# Tuning a minibinder against dUTP diphosphatase

The target was dUTP diphosphatase, an enzyme that hydrolyzes dUTP, and the starting design was a 67-residue minibinder.

Target sequence: MFERVSKKEWLRALEDLKTNNPGLWNYVYAKDIKDEDYDINTIELPRRSTPFSAGYDFYAPFEINAIPGLRYLVPTGIKCRLTNIRGANAVVLENLVLKLYPRSSYGMKYGFRFINTIGVIDQDFYNNETNEGHIYIDFSVENPISIKKGDKFCQGIIENFYIFKDEIEPLNKKRTGGMGSTGK

Starting design: SYEDLTEEEKGDLYIAEKVVNYLARKMRRRGEPVTVPSLIAEAKEKTGGLFNKAVVTATKKLIRELQ

Here is the predicted structure of the unmutated complex.
């Protein structure tokens, strides 16, 4: 299920943009982000466009005016728990991952690319102690694009993965942090 | 000087410097000449004609540093 992050986490993420790159904040994000965008309830939950769509469309949480030469880190305001999945039994449910992809028209028209090519959101990222499993999009463009708040700007697909039967056990029993984003 | 610039002018220069540095690298990889006129023209196109004064300033600075 897709959920909005808490108000506390949303405000932390916007402040994090400011502290991590004050120049980009002062001269880009501060011009585009409006006072109403600080309200997490203005963010629309991801939805599929049609009954046969594989992808859930993510909506821009604020205005994004992207130009070549800059790298944009966008907190989506969204976290995802892979539960209540149609046709999934307990075994299948354990081996699902959310993958994030650019919107195809943006790639063709603007050279919109995720820094890490695609986003891989593991199930144990949800509600981690650092950022609640807050999904970020980290991207660049080759041509200017103006993305309005509420525009579809990327998509997520729930996918199945397989593991080896006789694998060496994972080093950690629990995810300790990280960013569920395309570039972090 | 930089200290005499408004916050808007500082922001325009921040953006313009990143844009012209990026475009200069792309043009070199394509084998295109990187000159003041050619880089200004490319940057004006890629910014939609925004930041033109800052683009000129940043381009002249970059080209001077490459010589």
């Amino acid at each position: 299920m897709f959920e909005r992050v808490s108000k506390k986490e949303w405000l932390r993420a916007l402040e994090d943009l400011k502290t991590n790159n004050p120049g980009l904040w002062n001269y880009v994000y501060a011009k585009d982000i409006k006072d109403e965008d600080y309200d997490i309830n203005t963010i629309e939950l991801p939805r599929r466009s049609t009954p046969f769509s594989a992808g859930y469309d993510f909506y821009a949480p604020f205005e994004i005016n992207a130009i070549p030469g800059l790298r944009y880190l966008v907190p989506t305001g969204i976290k995802c728990r892979l539960t209540n999945i149609r046709g999934a039994n307990a075994v299948v449910l354990e081996n699902l991952v959310l993958k994030l992809y650019p919107r195809s028209s943006y790639g063709m028209k603007y050279g919109f690319r995720f820094i890490n090519t695609i986003g891989v959101i593991d199930q144990d990222f949800y509600n981690n102690e650092t950022n609640e499993g807050h999904i970020y999009i980290d991207f660049s463009v080759e041509n200017p694009i103006s993305i309005k708040k509420g525009d579809k700007f990327c998509q997520g697909i729930i996918e199945n993965f397989y593991i080896f039967k006789d694998e060496i056990e994972p080093l950690n029993k629990k995810r300790t942090g990280g960013m569920g984003s395309t570039g972090k | 000087s930089y200290e005499d610039l408004t916050e808007e002018e500082k922001g325009d220069l921040y953006i313009a410097e990143k844009v012209v540095n990026y475009l200069a690298r792309k043009m070199r990889r394509r084998g295109e000449p990187v000159t003041v006129p050619s880089l200004i023209a490319e940057a004006k196109e890629k910014t939609g004609g925004l930041f033109n004064k800052a683009v000129v300033t940043a381009t002249k600075k970059l080209i001077r540093e490459l010589q």

The binder laid its first helix across a helical stretch of the target and a neighboring loop. On the target's helix, binder Lys10 rested against Tyr27 and binder Ile15 against Val28. Binder Tyr14 lay against target Gly23, Leu24 and Tyr27, and made a hydrogen bond to the backbone of Leu24.

On the target's loop, binder Lys18 met Leu70, binder Val19 met Ile67, and binder Tyr22 covered Pro68 and Gly69. From the binder's second helix, Lys46 reached another loop and formed a hydrogen bond with target Asn143.

Nothing was measured in a laboratory: every structure was computed, and every effect was judged from the modelled interface. Each variant was made from the best design so far, called the incumbent, and compared with it. The changes named below are all in the binder.

## Glu7 to Phe

Changing Glu7 to Phe was predicted to leave the stability of the complex about the same. The glutamate, near the start of the first helix, had only grazed target Tyr27, whereas the phenylalanine lay against both Asn26 and Tyr27. An aromatic ring is a natural partner for a tyrosine, but the added contact brought no clear benefit. The starting design remained the incumbent.

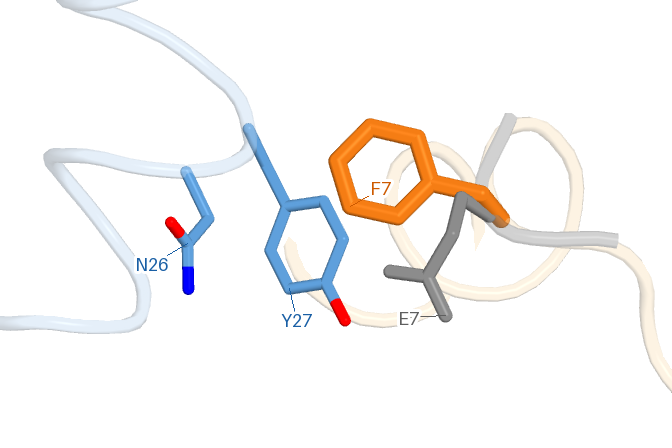
Glu7 to Phe beside target Asn26 and Tyr27, with the old side chain in gray, the new one in orange and target residues in blue. Each close-up shows one of several predicted models, with close polar atoms joined by dashes; the text counts only contacts that most of the models share.

## Lys18 to Asn

Lys18 to Asn also made little difference to predicted stability. The shorter, neutral side chain still touched target Leu70, and binder Lys46 gained a hydrogen bond to the backbone of target Glu142. A positive charge at position 18 therefore seemed dispensable in this design. The change was not carried forward.

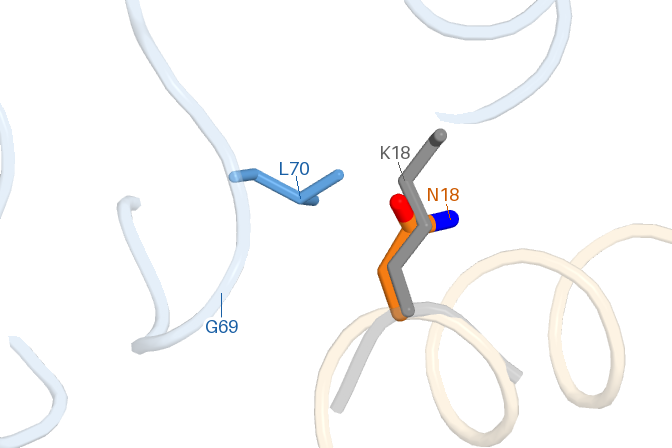
Lys18 to Asn, shown with target Gly69 and Leu70.

## Tyr14 to Asn, Lys18 to Leu and Tyr22 to Asn

Together, Tyr14 to Asn, Lys18 to Leu and Tyr22 to Asn were predicted to destabilize the complex severely. The variant could not be placed on the target with confidence, so its contacts were unknown. It had given up the rings that covered the target's helix and its Pro68 and Gly69, and small polar asparagines probably could not replace that surface. No single change could be blamed, and the incumbent stayed.

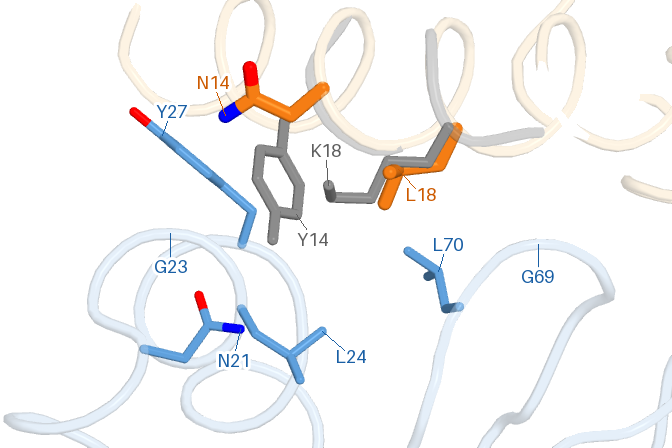
Tyr14 to Asn and Lys18 to Leu, with the variant laid onto the earlier design's pose near target Asn21, Gly23, Leu24, Tyr27, Gly69 and Leu70.

## Glu7 to Leu

With Glu7 changed to Leu, the complex was predicted to be less stable. Where the glutamate had brushed target Tyr27, the new residue made a backbone hydrogen bond to it. However, binder Tyr14 lost its contact with Tyr27, and binder Ile15 lost target Val28. The first helix may have shifted, giving up more useful packing than it gained. The variant was set aside.

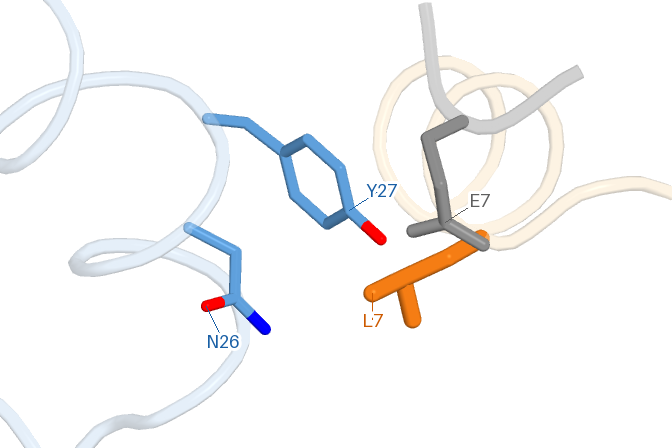
Glu7 to Leu, shown with target Asn26 and Tyr27.

## Glu7 to Gln

Glu7 to Gln was predicted neither to stabilize nor to destabilize the complex appreciably. Glutamine keeps the shape of glutamate without its charge, and it skimmed target Tyr27 just as lightly. The charge apparently mattered little at this edge of the interface, and the incumbent was unchanged.

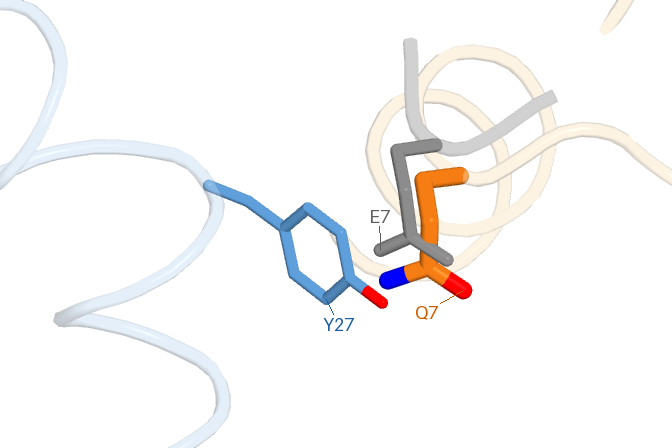
Glu7 to Gln next to target Tyr27.

## Tyr14 to Leu, Tyr22 to Leu and Lys26 to His

A large predicted destabilization followed the combination of Tyr14 to Leu, Tyr22 to Leu and Lys26 to His. No reliable binding arrangement emerged. Leucine is hydrophobic, but it lacks tyrosine's flat face and hydroxyl group, so greasiness alone may not have been enough at these sites. Lys26, farther along the first helix, had only been in marginal contact with target Glu142. The individual effects could not be separated, and the variant was dropped.

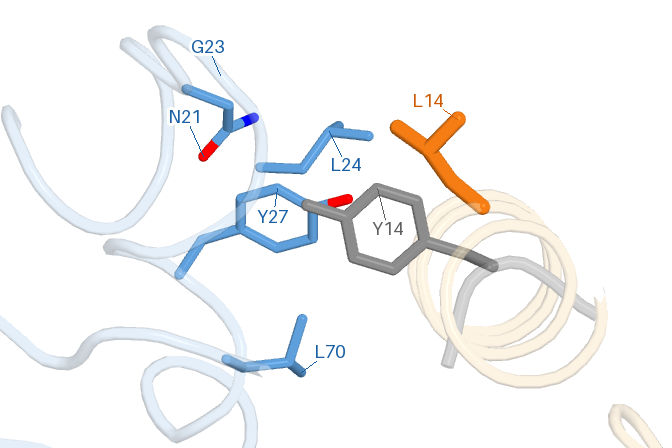
Tyr14 to Leu, shown with target Asn21, Gly23, Leu24, Tyr27 and Leu70.

## Gly48 to Leu

Replacing Gly48 with Leu was predicted to stabilize the complex. The glycine, in a loop just after the second helix, had made no consistent contact with the target. Leucine reached target Pro144, and nearby binder Lys46 gained a hydrogen bond to the backbone of target Glu142. A proline ring offers a nonpolar surface, and covering it probably extended the interface. This variant became the incumbent.

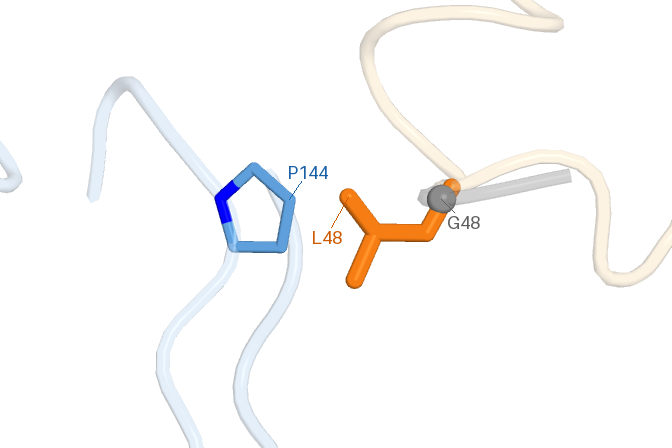
Gly48 to Leu beside target Pro144.

## Lys18 to Tyr

Lys18 to Tyr was predicted to destabilize the complex greatly. The lysine had rested on target Leu70, but the tyrosine variant found no dependable position on the target. A rigid ring may have been hard to accommodate there, although no contacts were available to confirm this. The incumbent kept its lysine.

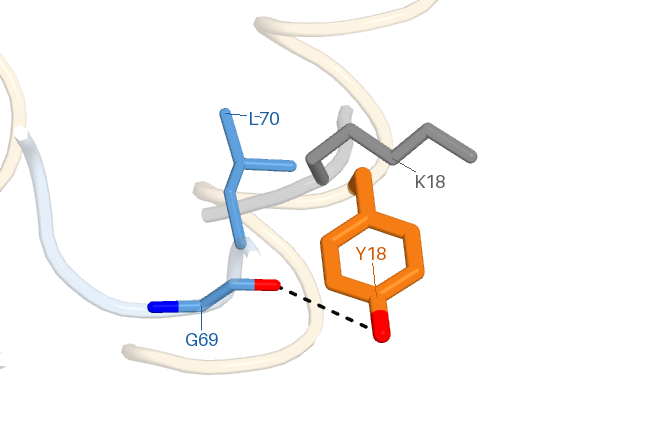
Lys18 to Tyr, shown with target Gly69 and Leu70.

## Tyr2 to Ser, Tyr14 to Asp and Lys26 to Asn

The variant carrying Tyr2 to Ser, Tyr14 to Asp and Lys26 to Asn gave a less stable predicted complex. None of the new residues held a lasting contact. Tyr2, in the binder's opening loop, and Lys26 had been peripheral, but Tyr14 had been closely engaged with the target's helix.

Binder Lys10 also lost target Tyr27, and binder Lys46 lost its bond to the target's Glu142 backbone. Binder Phe51 now touched target Ile67, which suggested a shifted binder. Losing Tyr14 was a plausible cause, though it was not isolated here. The incumbent stood.

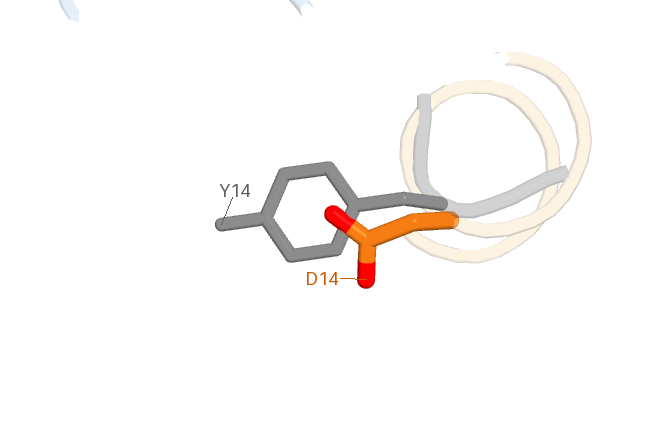
Tyr14 to Asp, with the old binder laid onto the new pose and no target residue close enough to be drawn.

## Glu7 to Asn, Tyr14 to Leu and Val19 to Gln

Combining Glu7 to Asn, Tyr14 to Leu and Val19 to Gln was predicted to destabilize the complex sharply. How this variant would sit remained uncertain. It lacked the Tyr14 ring and placed a longer, polar side chain where Val19 had met the nonpolar target Ile67. Either could have contributed, as could the change at position 7, and none was kept.

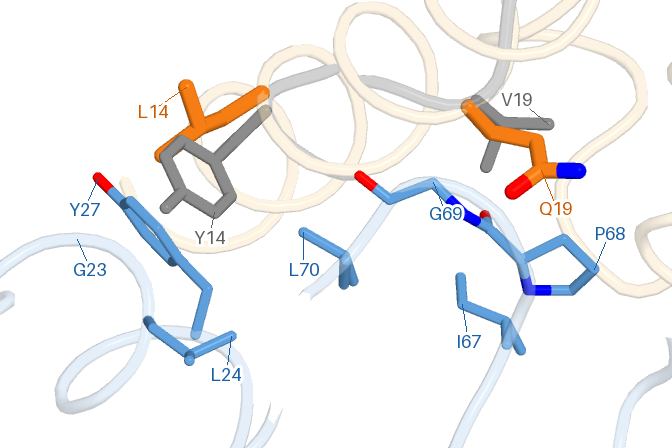
Tyr14 to Leu and Val19 to Gln, with the variant laid onto the earlier design's pose near target Gly23, Leu24, Tyr27 and Ile67 through Leu70.

## Tyr2 to Leu, Glu7 to Gln and Gly11 to Ile

Predicted stability fell when Tyr2 to Leu, Glu7 to Gln and Gly11 to Ile were made together. Positions 2 and 7 lost their faint contacts with target Tyr27. In the first helix, where Gly11 had scarcely reached Tyr27, isoleucine pressed against both it and target Asn26. Binder Ile15 and Phe51 also gained contact with Tyr27.

In exchange, binder Lys10 lost Tyr27, and binder Tyr14 lost both target Gly23 and its hydrogen bond to target Leu24. The added bulk at position 11 may have pried Tyr14 from its seat, but this was not tested alone. The incumbent was retained.

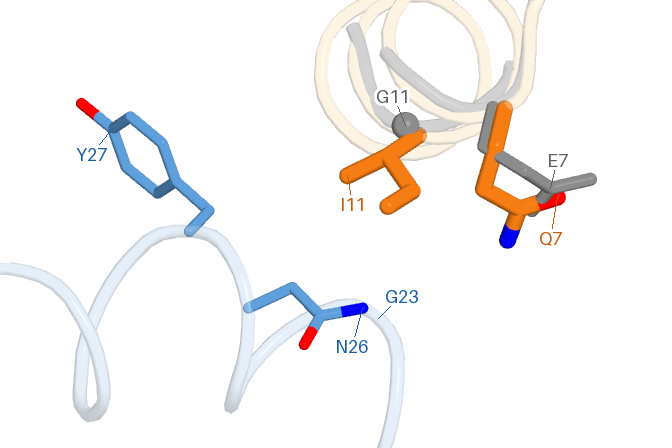
Gly11 to Ile and Glu7 to Gln, with the old binder laid onto the new pose near target Gly23, Asn26 and Tyr27.

## Leu48 to Ala

Trimming Leu48 to Ala was predicted to destabilize the complex. Alanine's methyl group hardly reached target Pro144, which leucine had covered. Taken with the glycine result, this suggested that the position needed enough nonpolar length to span the gap. Leu48 stayed.

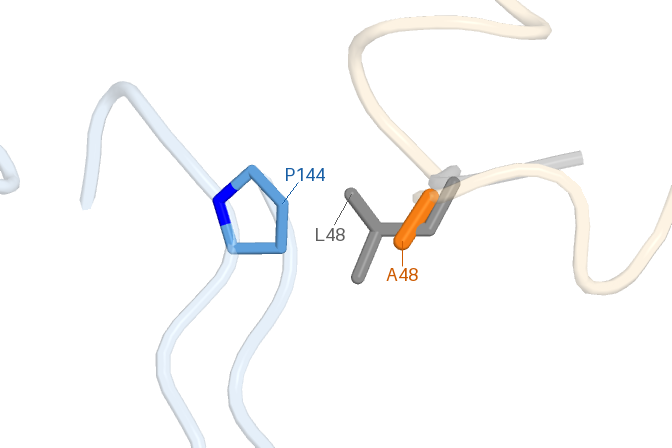
Leu48 to Ala beside target Pro144.

## Glu7 to Phe, Ile15 to Leu and Val19 to Thr

Glu7 to Phe, Ile15 to Leu and Val19 to Thr were jointly predicted to stabilize the complex. Phe7 again lay against target Asn26 and Tyr27. In the incumbent, Ile15 had touched target Val28 and Ile67, whereas Leu15 kept only Ile67. Thr19 traded valine's packing on Ile67 for a hydrogen bond to the backbone of target Pro68. Threonine is shaped much like valine but adds a hydroxyl, which suits an accessible loop backbone.

Binder Tyr14 also picked up target Leu70, while binder Lys46 lost its bond to the target's Glu142 backbone. Phe7 alone had been neutral in the starting design, so the gain may have come from the other changes or from the combination. All were carried into the new incumbent.

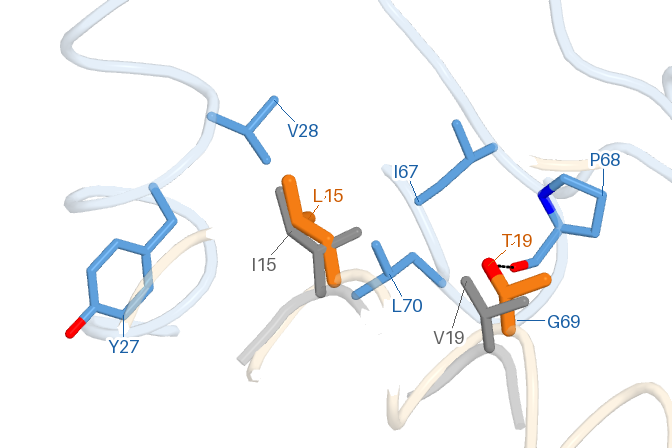
Ile15 to Leu and Val19 to Thr, shown with target Tyr27, Val28 and Ile67 through Leu70.

## Tyr14 to Glu

On its own, Tyr14 to Glu was predicted to destabilize the complex severely. The tyrosine had spanned target Gly23, Leu24, Tyr27 and Leu70 and bonded to the Leu24 backbone. Glutamate merely brushed Gly23.

Other contacts rearranged: binder Glu8 and Asp12 engaged target Tyr27, binder Lys10 lost it, and binder Leu15 moved from target Ile67 to Leu24. This single change gave the clearest evidence that Tyr14 anchored the binder, on a largely nonpolar patch poorly suited to a carboxylate. The tyrosine was kept.

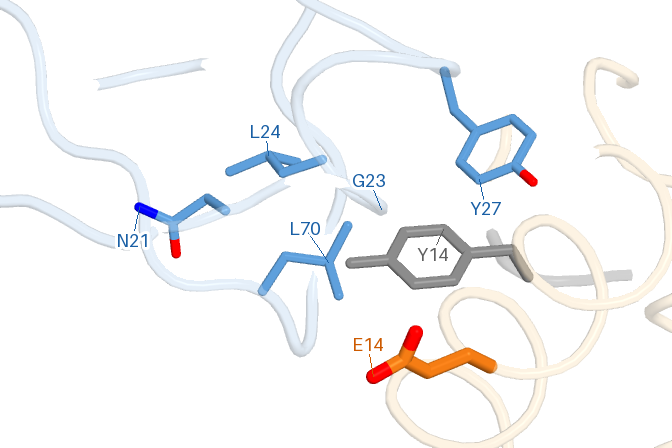
Tyr14 to Glu, shown with target Asn21, Gly23, Leu24, Tyr27 and Leu70.

## Lys18 to Gln

Lys18 to Gln produced a large predicted destabilization. Glutamine still lay against target Leu70, so the contacts did not explain the loss. Nor was charge an obvious answer, since neutral asparagine had been tolerated in the starting design. The incumbent was left as it was.

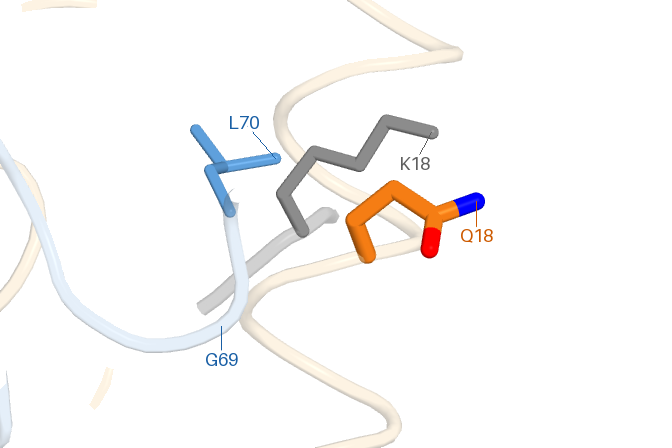
Lys18 to Gln, shown with target Gly69 and Leu70.

## The resulting design

The best design combined Gly48 to Leu with Glu7 to Phe, Ile15 to Leu and Val19 to Thr.

Final design: SYEDLTFEEKGDLYLAEKTVNYLARKMRRRGEPVTVPSLIAEAKEKTLGLFNKAVVTATKKLIRELQ

It was predicted to form a far more stable complex than the starting design, and its interface was modelled with confidence. In that model, binder Lys26 formed a salt bridge with target Glu142, and binder Lys46 lay against target Pro68 while bonding to Asn143.

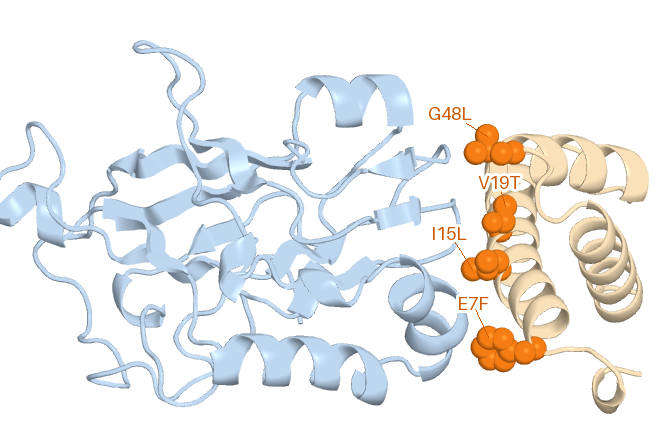
The whole final complex, with the target in pale blue, the binder in pale orange and the side chains that differ from the start as orange spheres.

## What this target wants from a binder

Above all, the predictions favored tyrosine at binder position 14, bridging the target's helix and Leu70 and bonding to the Leu24 backbone. Every variant that replaced it fared worse. They also favored a nonpolar side chain with leucine's reach at position 48, over target Pro144.

Binder Phe7 on target Tyr27, Leu15 on Ile67 and Thr19 at the Pro68 backbone were favored as a set. Binder Tyr22, over target Pro68 and Gly69, appeared worth keeping, although it was never changed alone. Lysine was the safest choice at position 18, while binder Lys26 and Lys46 supplied polar partners for target Glu142 and Asn143.

The predictions argued against acidic or smaller residues at binder position 14, tyrosine or glutamine at 18, glycine or alanine at 48, leucine at 7 and possibly bulk at 11. New contacts near target Tyr27 did not pay when they came at the expense of binder Tyr14's hold.